# An antibody Fv against Archaeoglobus fulgidus AF_2093

The starting design was an antibody Fv that sat across a helical face and a neighbouring strand and loop of AF_2093, an uncharacterized Archaeoglobus fulgidus protein.

Target: MDVEIVEELSKMLAGRKAVTEEEIRRKAIRCALKIMGARLVGIDAELIEDVTCSLIDCPITLKSLHFSEKVKIGDVLFYHPHVIKPEKEDFEQAYFEYKQSKKFLDAFDIMREVTDRFFEGYEAEGRYMRKYTKDGRNYYAFFSTIDDTFEDVDIHLRMVDEVDGDYVVIVPTENELNPFLKFFKQYSEDAKRAGLKIWVVNPDEKTIDPFIGYPKDFRLLKGFKN

Starting design: VH: EVQLVESGGGLVKPGGSLRLSCAASGFTFRLHWMSWVRQAPGKGLEWVGRIKTKEDGGTTDYAAPVKGRFTISRDDSKNTLYLQMNSLKTEDTAVYYCTRSWDMSKGWPLDYWGQGTLVTVSS VL: DIVMTQSPDSLAVSLGERATINCKSSQSVLWSEDEANYLAWYQQKPGQPPKLLMYFASELEKGVPDRFSGSGSGAEFTLTISSLQAEDVAIYYCQQYYSTYTFGGGTKVEIK

This is the structural model for those sequences.
Amino acid sequence: MDVEIVEELSKMLAGRKAVTEEEIRRKAIRCALKIMGARLVGIDAELIEDVTCSLIDCPITLKSLHFSEKVKIGDVLFYHPHVIKPEKEDFEQAYFEYKQSKKFLDAFDIMREVTDRFFEGYEAEGRYMRKYTKDGRNYYAFFSTIDDTFEDVDIHLRMVDEVDGDYVVIVPTENELNPFLKFFKQYSEDAKRAGLKIWVVNPDEKTIDPFIGYPKDFRLLKGFKN
Amino acid sequence: EVQLVESGGGLVKPGGSLRLSCAASGFTFRLHWMSWVRQAPGKGLEWVGRIKTKEDGGTTDYAAPVKGRFTISRDDSKNTLYLQMNSLKTEDTAVYYCTRSWDMSKGWPLDYWGQGTLVTVSS
Amino acid sequence: DIVMTQSPDSLAVSLGERATINCKSSQSVLWSEDEANYLAWYQQKPGQPPKLLMYFASELEKGVPDRFSGSGSGAEFTLTISSLQAEDVAIYYCQQYYSTYTFGGGTKVEIK
Repeated sequence: MDVEIVEELSKMLAGRKAVTEEEIRRKAIRCALKIMGARLVGIDAELIEDVTCSLIDCPITLKSLHFSEKVKIGDVLFYHPHVIKPEKEDFEQAYFEYKQSKKFLDAFDIMREVTDRFFEGYEAEGRYMRKYTKDGRNYYAFFSTIDDTFEDVDIHLRMVDEVDGDYVVIVPTENELNPFLKFFKQYSEDAKRAGLKIWVVNPDEKTIDPFIGYPKDFRLLKGFKN
Repeated sequence: EVQLVESGGGLVKPGGSLRLSCAASGFTFRLHWMSWVRQAPGKGLEWVGRIKTKEDGGTTDYAAPVKGRFTISRDDSKNTLYLQMNSLKTEDTAVYYCTRSWDMSKGWPLDYWGQGTLVTVSS
Repeated sequence: DIVMTQSPDSLAVSLGERATINCKSSQSVLWSEDEANYLAWYQQKPGQPPKLLMYFASELEKGVPDRFSGSGSGAEFTLTISSLQAEDVAIYYCQQYYSTYTFGGGTKVEIK
């Protein structure tokens, strides 16, 4: 299991000469979803740590990329392969990914807190894929960004049919509306037809709002801030 | 490829105003910090000011000689950097270059430069 | 502001010989957090805008010939052209980017 995720993550990072731990962790979560689907609920916290460390500290497969060398630039720690010297442009790409990854990771605990409050009274299990259960009804919440959700839309559409219950992607607000408008224009019809839900958390206001799809249980509607 | 094209230079009397523009292409403008650097005829390079990205707060910094007189702005929808110059002095006569850097918080080198636009402040 | 001082103001060197340009900053541009020197070198040929040669004191910009090298740390830096070529005739500027930006006064390099 770990080997498959590490190999998939290595494909995703192929050709990269510089990365950050934050990017590896964010992308490890996405690879773990692709490989494990709903099984991610049971083991996701430890699994993501093990996968992240295997690319940086203790490689567990010969086919894995190994970012064994460290370079600090400003206040950001970059990793690169042993014999490869990254160029300025490689650090620029890594820094762009770092900022996106840090935004997600910083917002994660708040998104989980807000989602837990929305599902008050439900039993909750899991970290990055979080299962909420009450009276035999299940909701599976996956925490992501709208940009990553756009890129992973086919995986999320598959998850709607795979889970025993409802599937929702939880994403934070963005500084600009463009990523949401882009998703809406290209995928809103497909998402609505498939039953894919995407809800938005504002981490500063600690609110949750539907972007695409409402819960089937109408009692949950009052949990939105209106 | 990366292009930075300045415009709006010309002759202006002391005390006057002028607005420079810099059209950017070949890169994601909204993700870069932008600077103005000037060079008086036969003299060295002098940094004028910088504007950060919207994500980094959109804040500006200016060199002491121009603080309070010059204003840097950007329009990310048009990929354009601006320099509004007020209360112009003869010592502001220079070629004005538009240049960019990455949005690292500590700072990064100015890796691409435009061809410049000449501003002459003369009575 | 961090004042940057270059020496010499001009330099005449025979083709194929070594050219050496010095740059001093009024305070250290070495940041302890990353142990990097926030110093760049620029080349400006007549009638052209400046071109980035080197950053972090010794890292060559892509496409710059390896006859260019940089050394120094803290407050004192050197740009070296190991074997001067005709196309290297230019004015060279050092620049700190530790705290905003300031440039050195420039060093004009000519063929003797």

All structures and binding outcomes here were computer predictions, not measurements. H: and L: mark the binder's heavy and light chains, and unprefixed residues are the target's. Numbering is sequential along each chain.

CDR-H3 lay against Ile73 and the helical residues Lys88, Glu92 and Tyr95. Acidic binder side chains paired with Lys72, Lys85, Lys88 and Lys99, while CDR-L1 covered the loop at Gly74 and Asp75. Each trial was compared with the reference, meaning the best design so far.

## 1. Serine in place of L:Trp31

With serine in place of L:Trp31, predicted binding moved in neither direction. The CDR-L1 tryptophan had rested on Gly74, whereas serine found no lasting partner. Apparently the large ring added little overall.

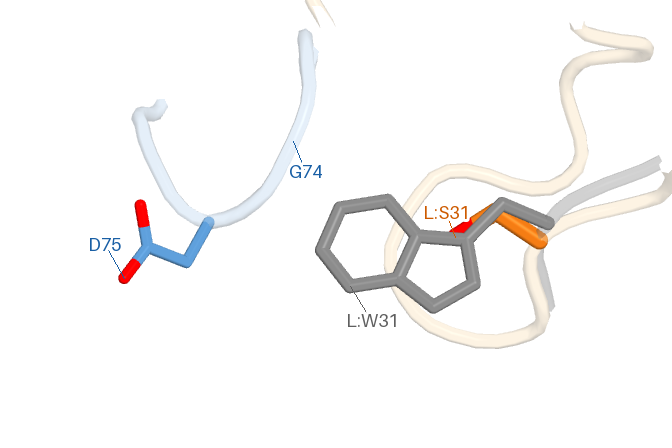
Serine (orange) in place of L:Trp31 (gray), with target residues Gly74 and Asp75 in blue. Here and below, any dashes link polar atoms that lie close in one sampled model; only those that persist from model to model count as bonds in the text.

## 2. Tyrosine in place of H:Met104

Tyrosine in place of H:Met104 produced far looser predicted binding than the reference. This CDR-H3 methionine had nestled against Ile73 and Tyr95, perhaps in a space unsuited to a rigid ring. The variant could not be placed reliably, so its contacts offered no explanation.

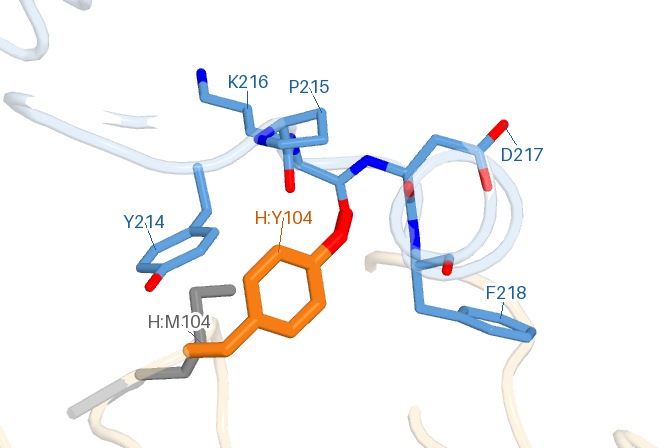
Tyrosine in place of H:Met104, with the old binder laid onto the new pose and target residues Tyr214 through Phe218 drawn.

## 3. Histidine in place of L:Trp31

Binding-wise, the variant with histidine in place of L:Trp31 was predicted to be impaired. Histidine still touched Gly74, while the H:Trp102 hydrogen bond to Glu92 and the L:Glu33 salt bridge to Lys72 disappeared. Serine had shed those too without penalty, so the cause remained unclear.

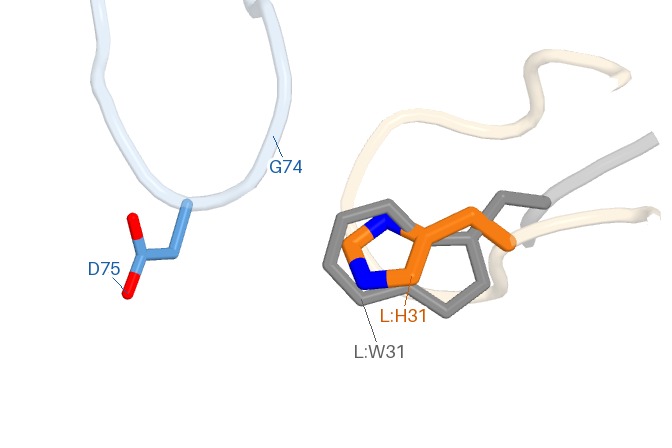
Histidine in place of L:Trp31, beside target Gly74 and Asp75.

## 4. Tyrosine in place of L:Trp31

As I read it, tyrosine in place of L:Trp31 was a gain for predicted binding. Tyrosine kept the Gly74 contact, leaned on Asp75 and hydrogen-bonded to it. Its hydroxyl plausibly suited that carboxylate, supplying a bond the earlier residues had not made. This became the reference.

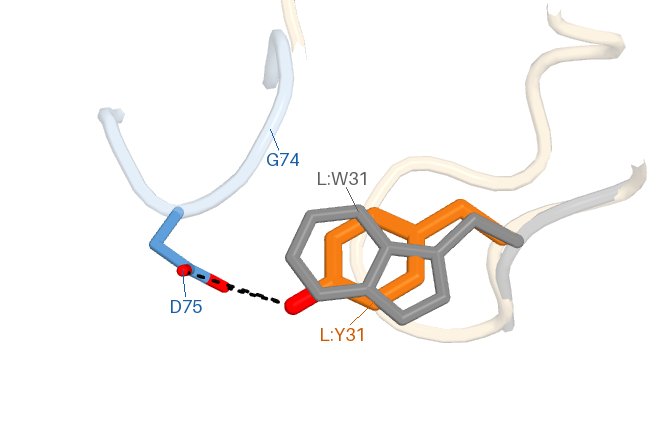
Tyrosine in place of L:Trp31, beside target Gly74 and Asp75.

## 5. Glutamate in place of H:Asp111, leucine in place of L:Tyr38

Swapping in glutamate for H:Asp111 and leucine for L:Tyr38 left a far weaker predicted binder. The CDR-H3 aspartate had paired with Lys88, and the CDR-L1 tyrosine had hydrogen-bonded to the Gly74 backbone. Glutamate lengthened the acid and leucine removed the hydroxyl, but with two mutations and no trustworthy pose, I could blame neither alone.

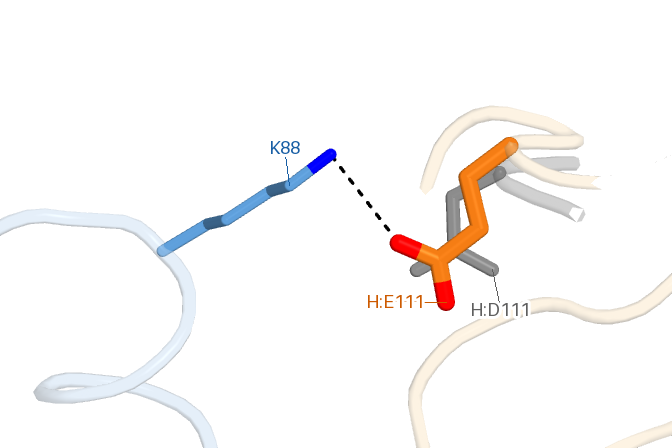
Glutamate in place of H:Asp111, with target Lys88.

## 6. Phenylalanine in place of H:His32, arginine in place of L:Tyr31

For phenylalanine in place of H:His32 with arginine in place of L:Tyr31, predicted binding pointed downward. In CDR-H1, a hydrogen bond to Glu92 gave way to simple packing, and arginine held neither Gly74 nor Asp75. Either loss could have mattered.

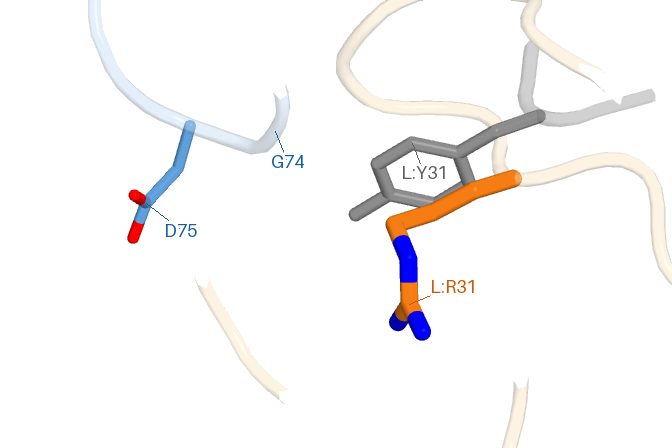
Arginine in place of L:Tyr31, with target Gly74 and Asp75.

## 7. Tyrosine in place of H:His32, leucine in place of L:Ala36

Compared with the reference, tyrosine in place of H:His32 plus leucine in place of L:Ala36 gave tighter modelled binding. Leucine reached Ile73 from CDR-L1, where alanine had made no stable contact. Tyrosine only grazed Glu92, histidine's former hydrogen-bond partner. The added hydrophobic packing was a tempting explanation, though neither mutation was tested alone. Both were carried forward.

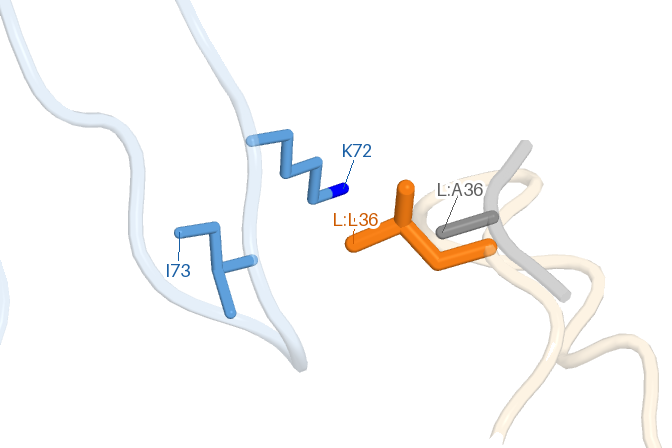
Leucine in place of L:Ala36, beside target Lys72 and Ile73.

## 8. Tryptophan in place of L:Glu33

In predicted binding, the variant with tryptophan in place of L:Glu33 was essentially unchanged. This CDR-L1 glutamate had paired with Lys72 while sitting near the like-charged Asp75. Tryptophan instead spread over Lys72 and Gly74 through Leu77, but the broader coverage brought no evident advantage, and glutamate stayed.

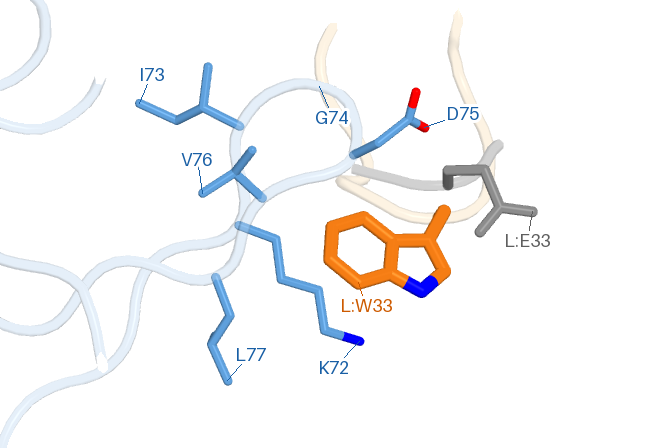
Tryptophan in place of L:Glu33, with target Lys72 through Leu77.

## 9. Alanine in place of L:Leu36, arginine in place of L:Glu61

To my eye, alanine in place of L:Leu36 with arginine in place of L:Glu61 was a large loss for predicted binding. Alanine removed a side chain that had touched Ile73, and arginine reversed a CDR-L2 charge that had paired with Lys88, close to Glu89. Earlier designs had docked with that alanine, so I suspected the reversal, but it was never isolated and the new pose was unreliable.

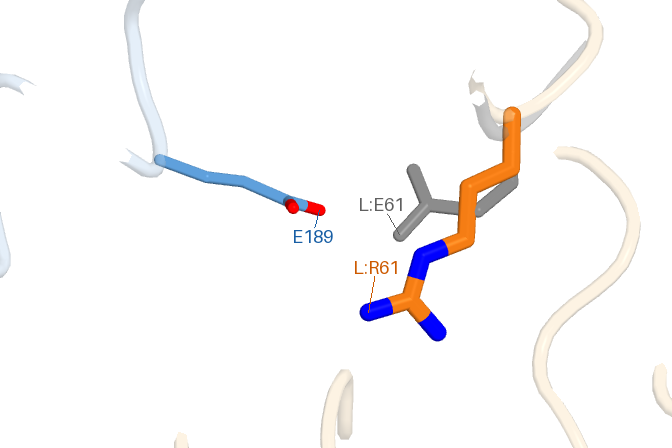
Arginine in place of L:Glu61, with the old binder laid onto the new pose and target Glu189 drawn.

## 10. Asparagine in place of L:Glu33

Putting asparagine in place of L:Glu33 left an about equally good predicted binder. The neutral amide hydrogen-bonded to Asp75 and the Gly74 backbone but gave up the Lys72 salt bridge, perhaps an even trade.

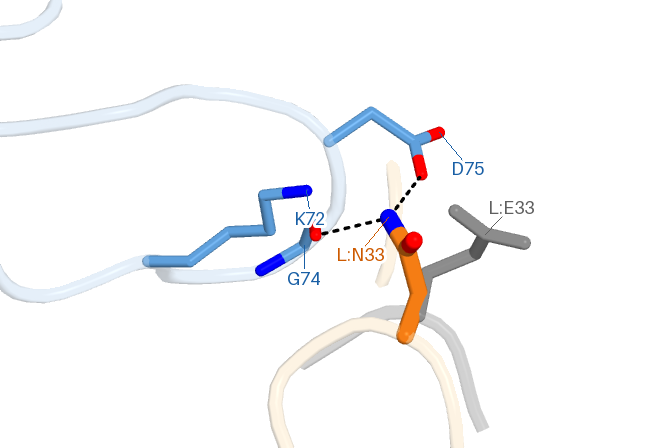
Asparagine in place of L:Glu33, with target Lys72, Gly74 and Asp75.

## 11. Glycine in place of L:Glu33

With glycine in place of L:Glu33, computed binding stayed about level. Glycine offered only a backbone hydrogen bond to Lys72. That the side chain was dispensable suggested its attraction to Lys72 had been largely offset by repulsion from Asp75.

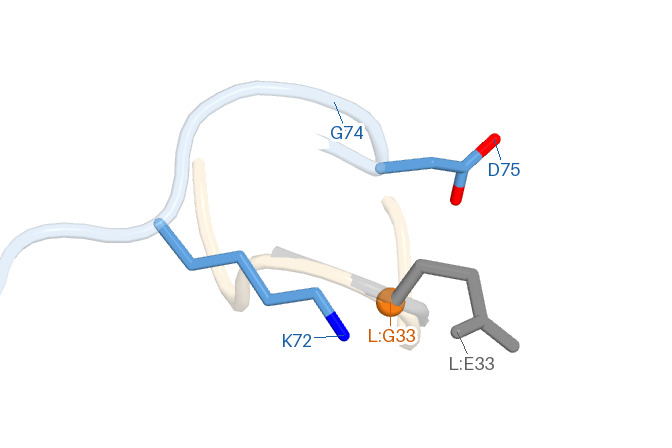
Glycine in place of L:Glu33, with target Lys72, Gly74 and Asp75.

## 12. Serine in place of L:Glu33

Serine in place of L:Glu33 produced slightly tighter predicted binding than the reference. It hydrogen-bonded to Lys72, Asp75 and the Gly74 backbone, and L:Tyr31 regained packing against Asp75. Alone among the residues tried here, serine bonded to both charged neighbours, which may have given it the small edge. It was carried forward.

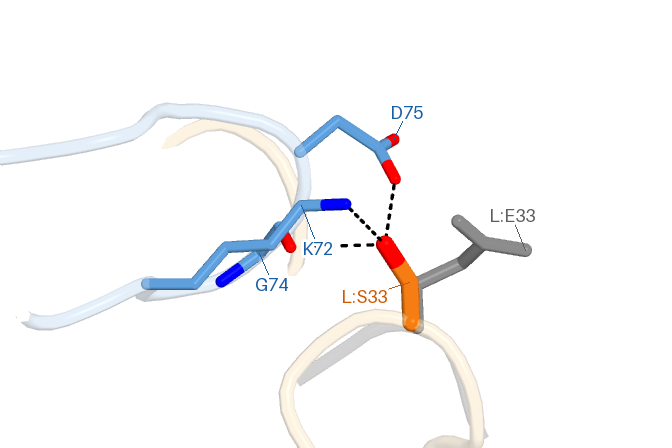
Serine in place of L:Glu33, with target Lys72, Gly74 and Asp75.

## 13. Leucine in place of H:Trp108

As for modelled binding, the variant with leucine in place of H:Trp108 was impaired. The CDR-H3 tryptophan had spanned Ile73, Lys88, Phe91 and Glu92, hydrogen-bonding to the last. Leucine kept only the packing against Lys88 and Glu92, presumably for want of the indole's reach and donor nitrogen.

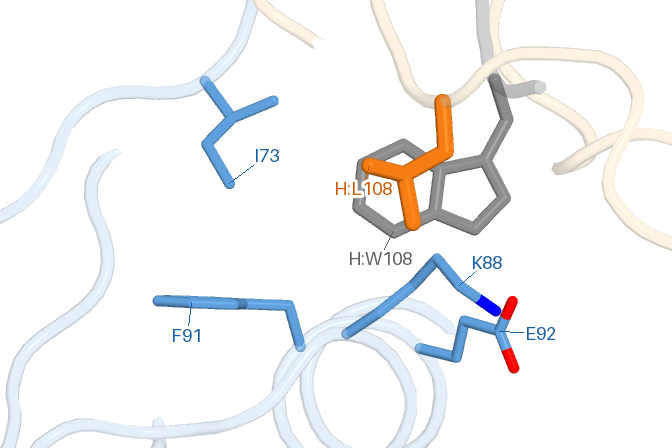
Leucine in place of H:Trp108, with target Ile73, Lys88, Phe91 and Glu92.

## 14. Lysine in place of L:Tyr31

The way I saw it, lysine in place of L:Tyr31 was a large loss for predicted binding. Tyrosine's grip on Gly74 and Asp75 vanished, and lysine formed no steady salt bridge in return. Elsewhere, H:Glu55 lost Lys99. Since serine had also lacked contacts here, the long cationic chain may have carried a cost of its own.

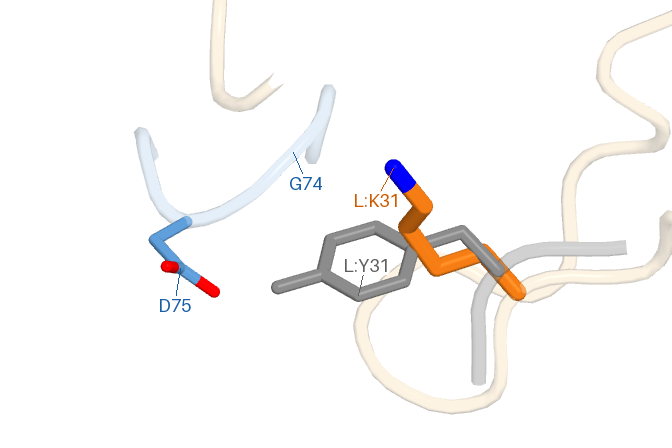
Lysine in place of L:Tyr31, with target Gly74 and Asp75.

## The best design and what the target favored

The design from trial 12 ranked highest, with predicted binding far better than the start and a confidently modelled interface. It carried H:Tyr32, L:Tyr31, L:Ser33 and L:Leu36.

Final design: VH: EVQLVESGGGLVKPGGSLRLSCAASGFTFRLYWMSWVRQAPGKGLEWVGRIKTKEDGGTTDYAAPVKGRFTISRDDSKNTLYLQMNSLKTEDTAVYYCTRSWDMSKGWPLDYWGQGTLVTVSS VL: DIVMTQSPDSLAVSLGERATINCKSSQSVLYSSDELNYLAWYQQKPGQPPKLLMYFASELEKGVPDRFSGSGSGAEFTLTISSLQAEDVAIYYCQQYYSTYTFGGGTKVEIK

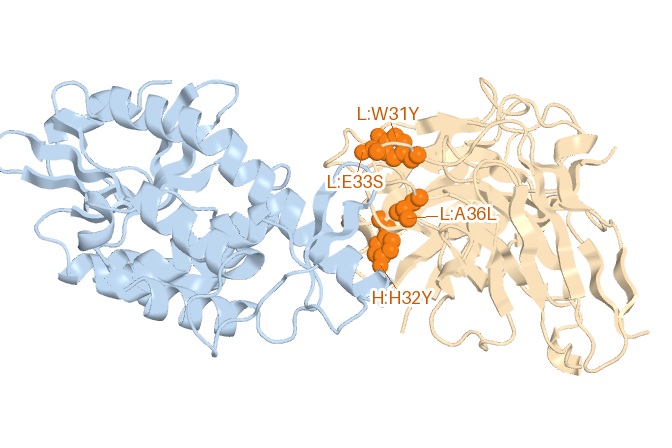
The whole final complex, with the target pale blue, the binder pale orange and side chains differing from the start as orange spheres.

On the helical face, the predictions favored a broad aromatic at H:Trp108 and a flexible hydrophobic chain at H:Met104. Around them, H:Asp111 and L:Glu61 paired with Lys88, and H:Glu55, H:Asp56 and H:Asp103 with Lys99, though none of these acids was tested alone.

Along Lys72 to Asp75, they favored neutral hydrogen-bonding side chains: L:Tyr31 plainly, and L:Ser33 slightly, at an otherwise tolerant position. L:Asp34 and L:Tyr38 held the Gly74 backbone. Hydrophobic L:Leu36 against Ile73 was favored jointly with H:Tyr32.

The predictions argued against histidine or lysine in place of L:Tyr31, tyrosine in place of H:Met104, leucine in place of H:Trp108, and the paired mutations that altered Lys88's acidic partners.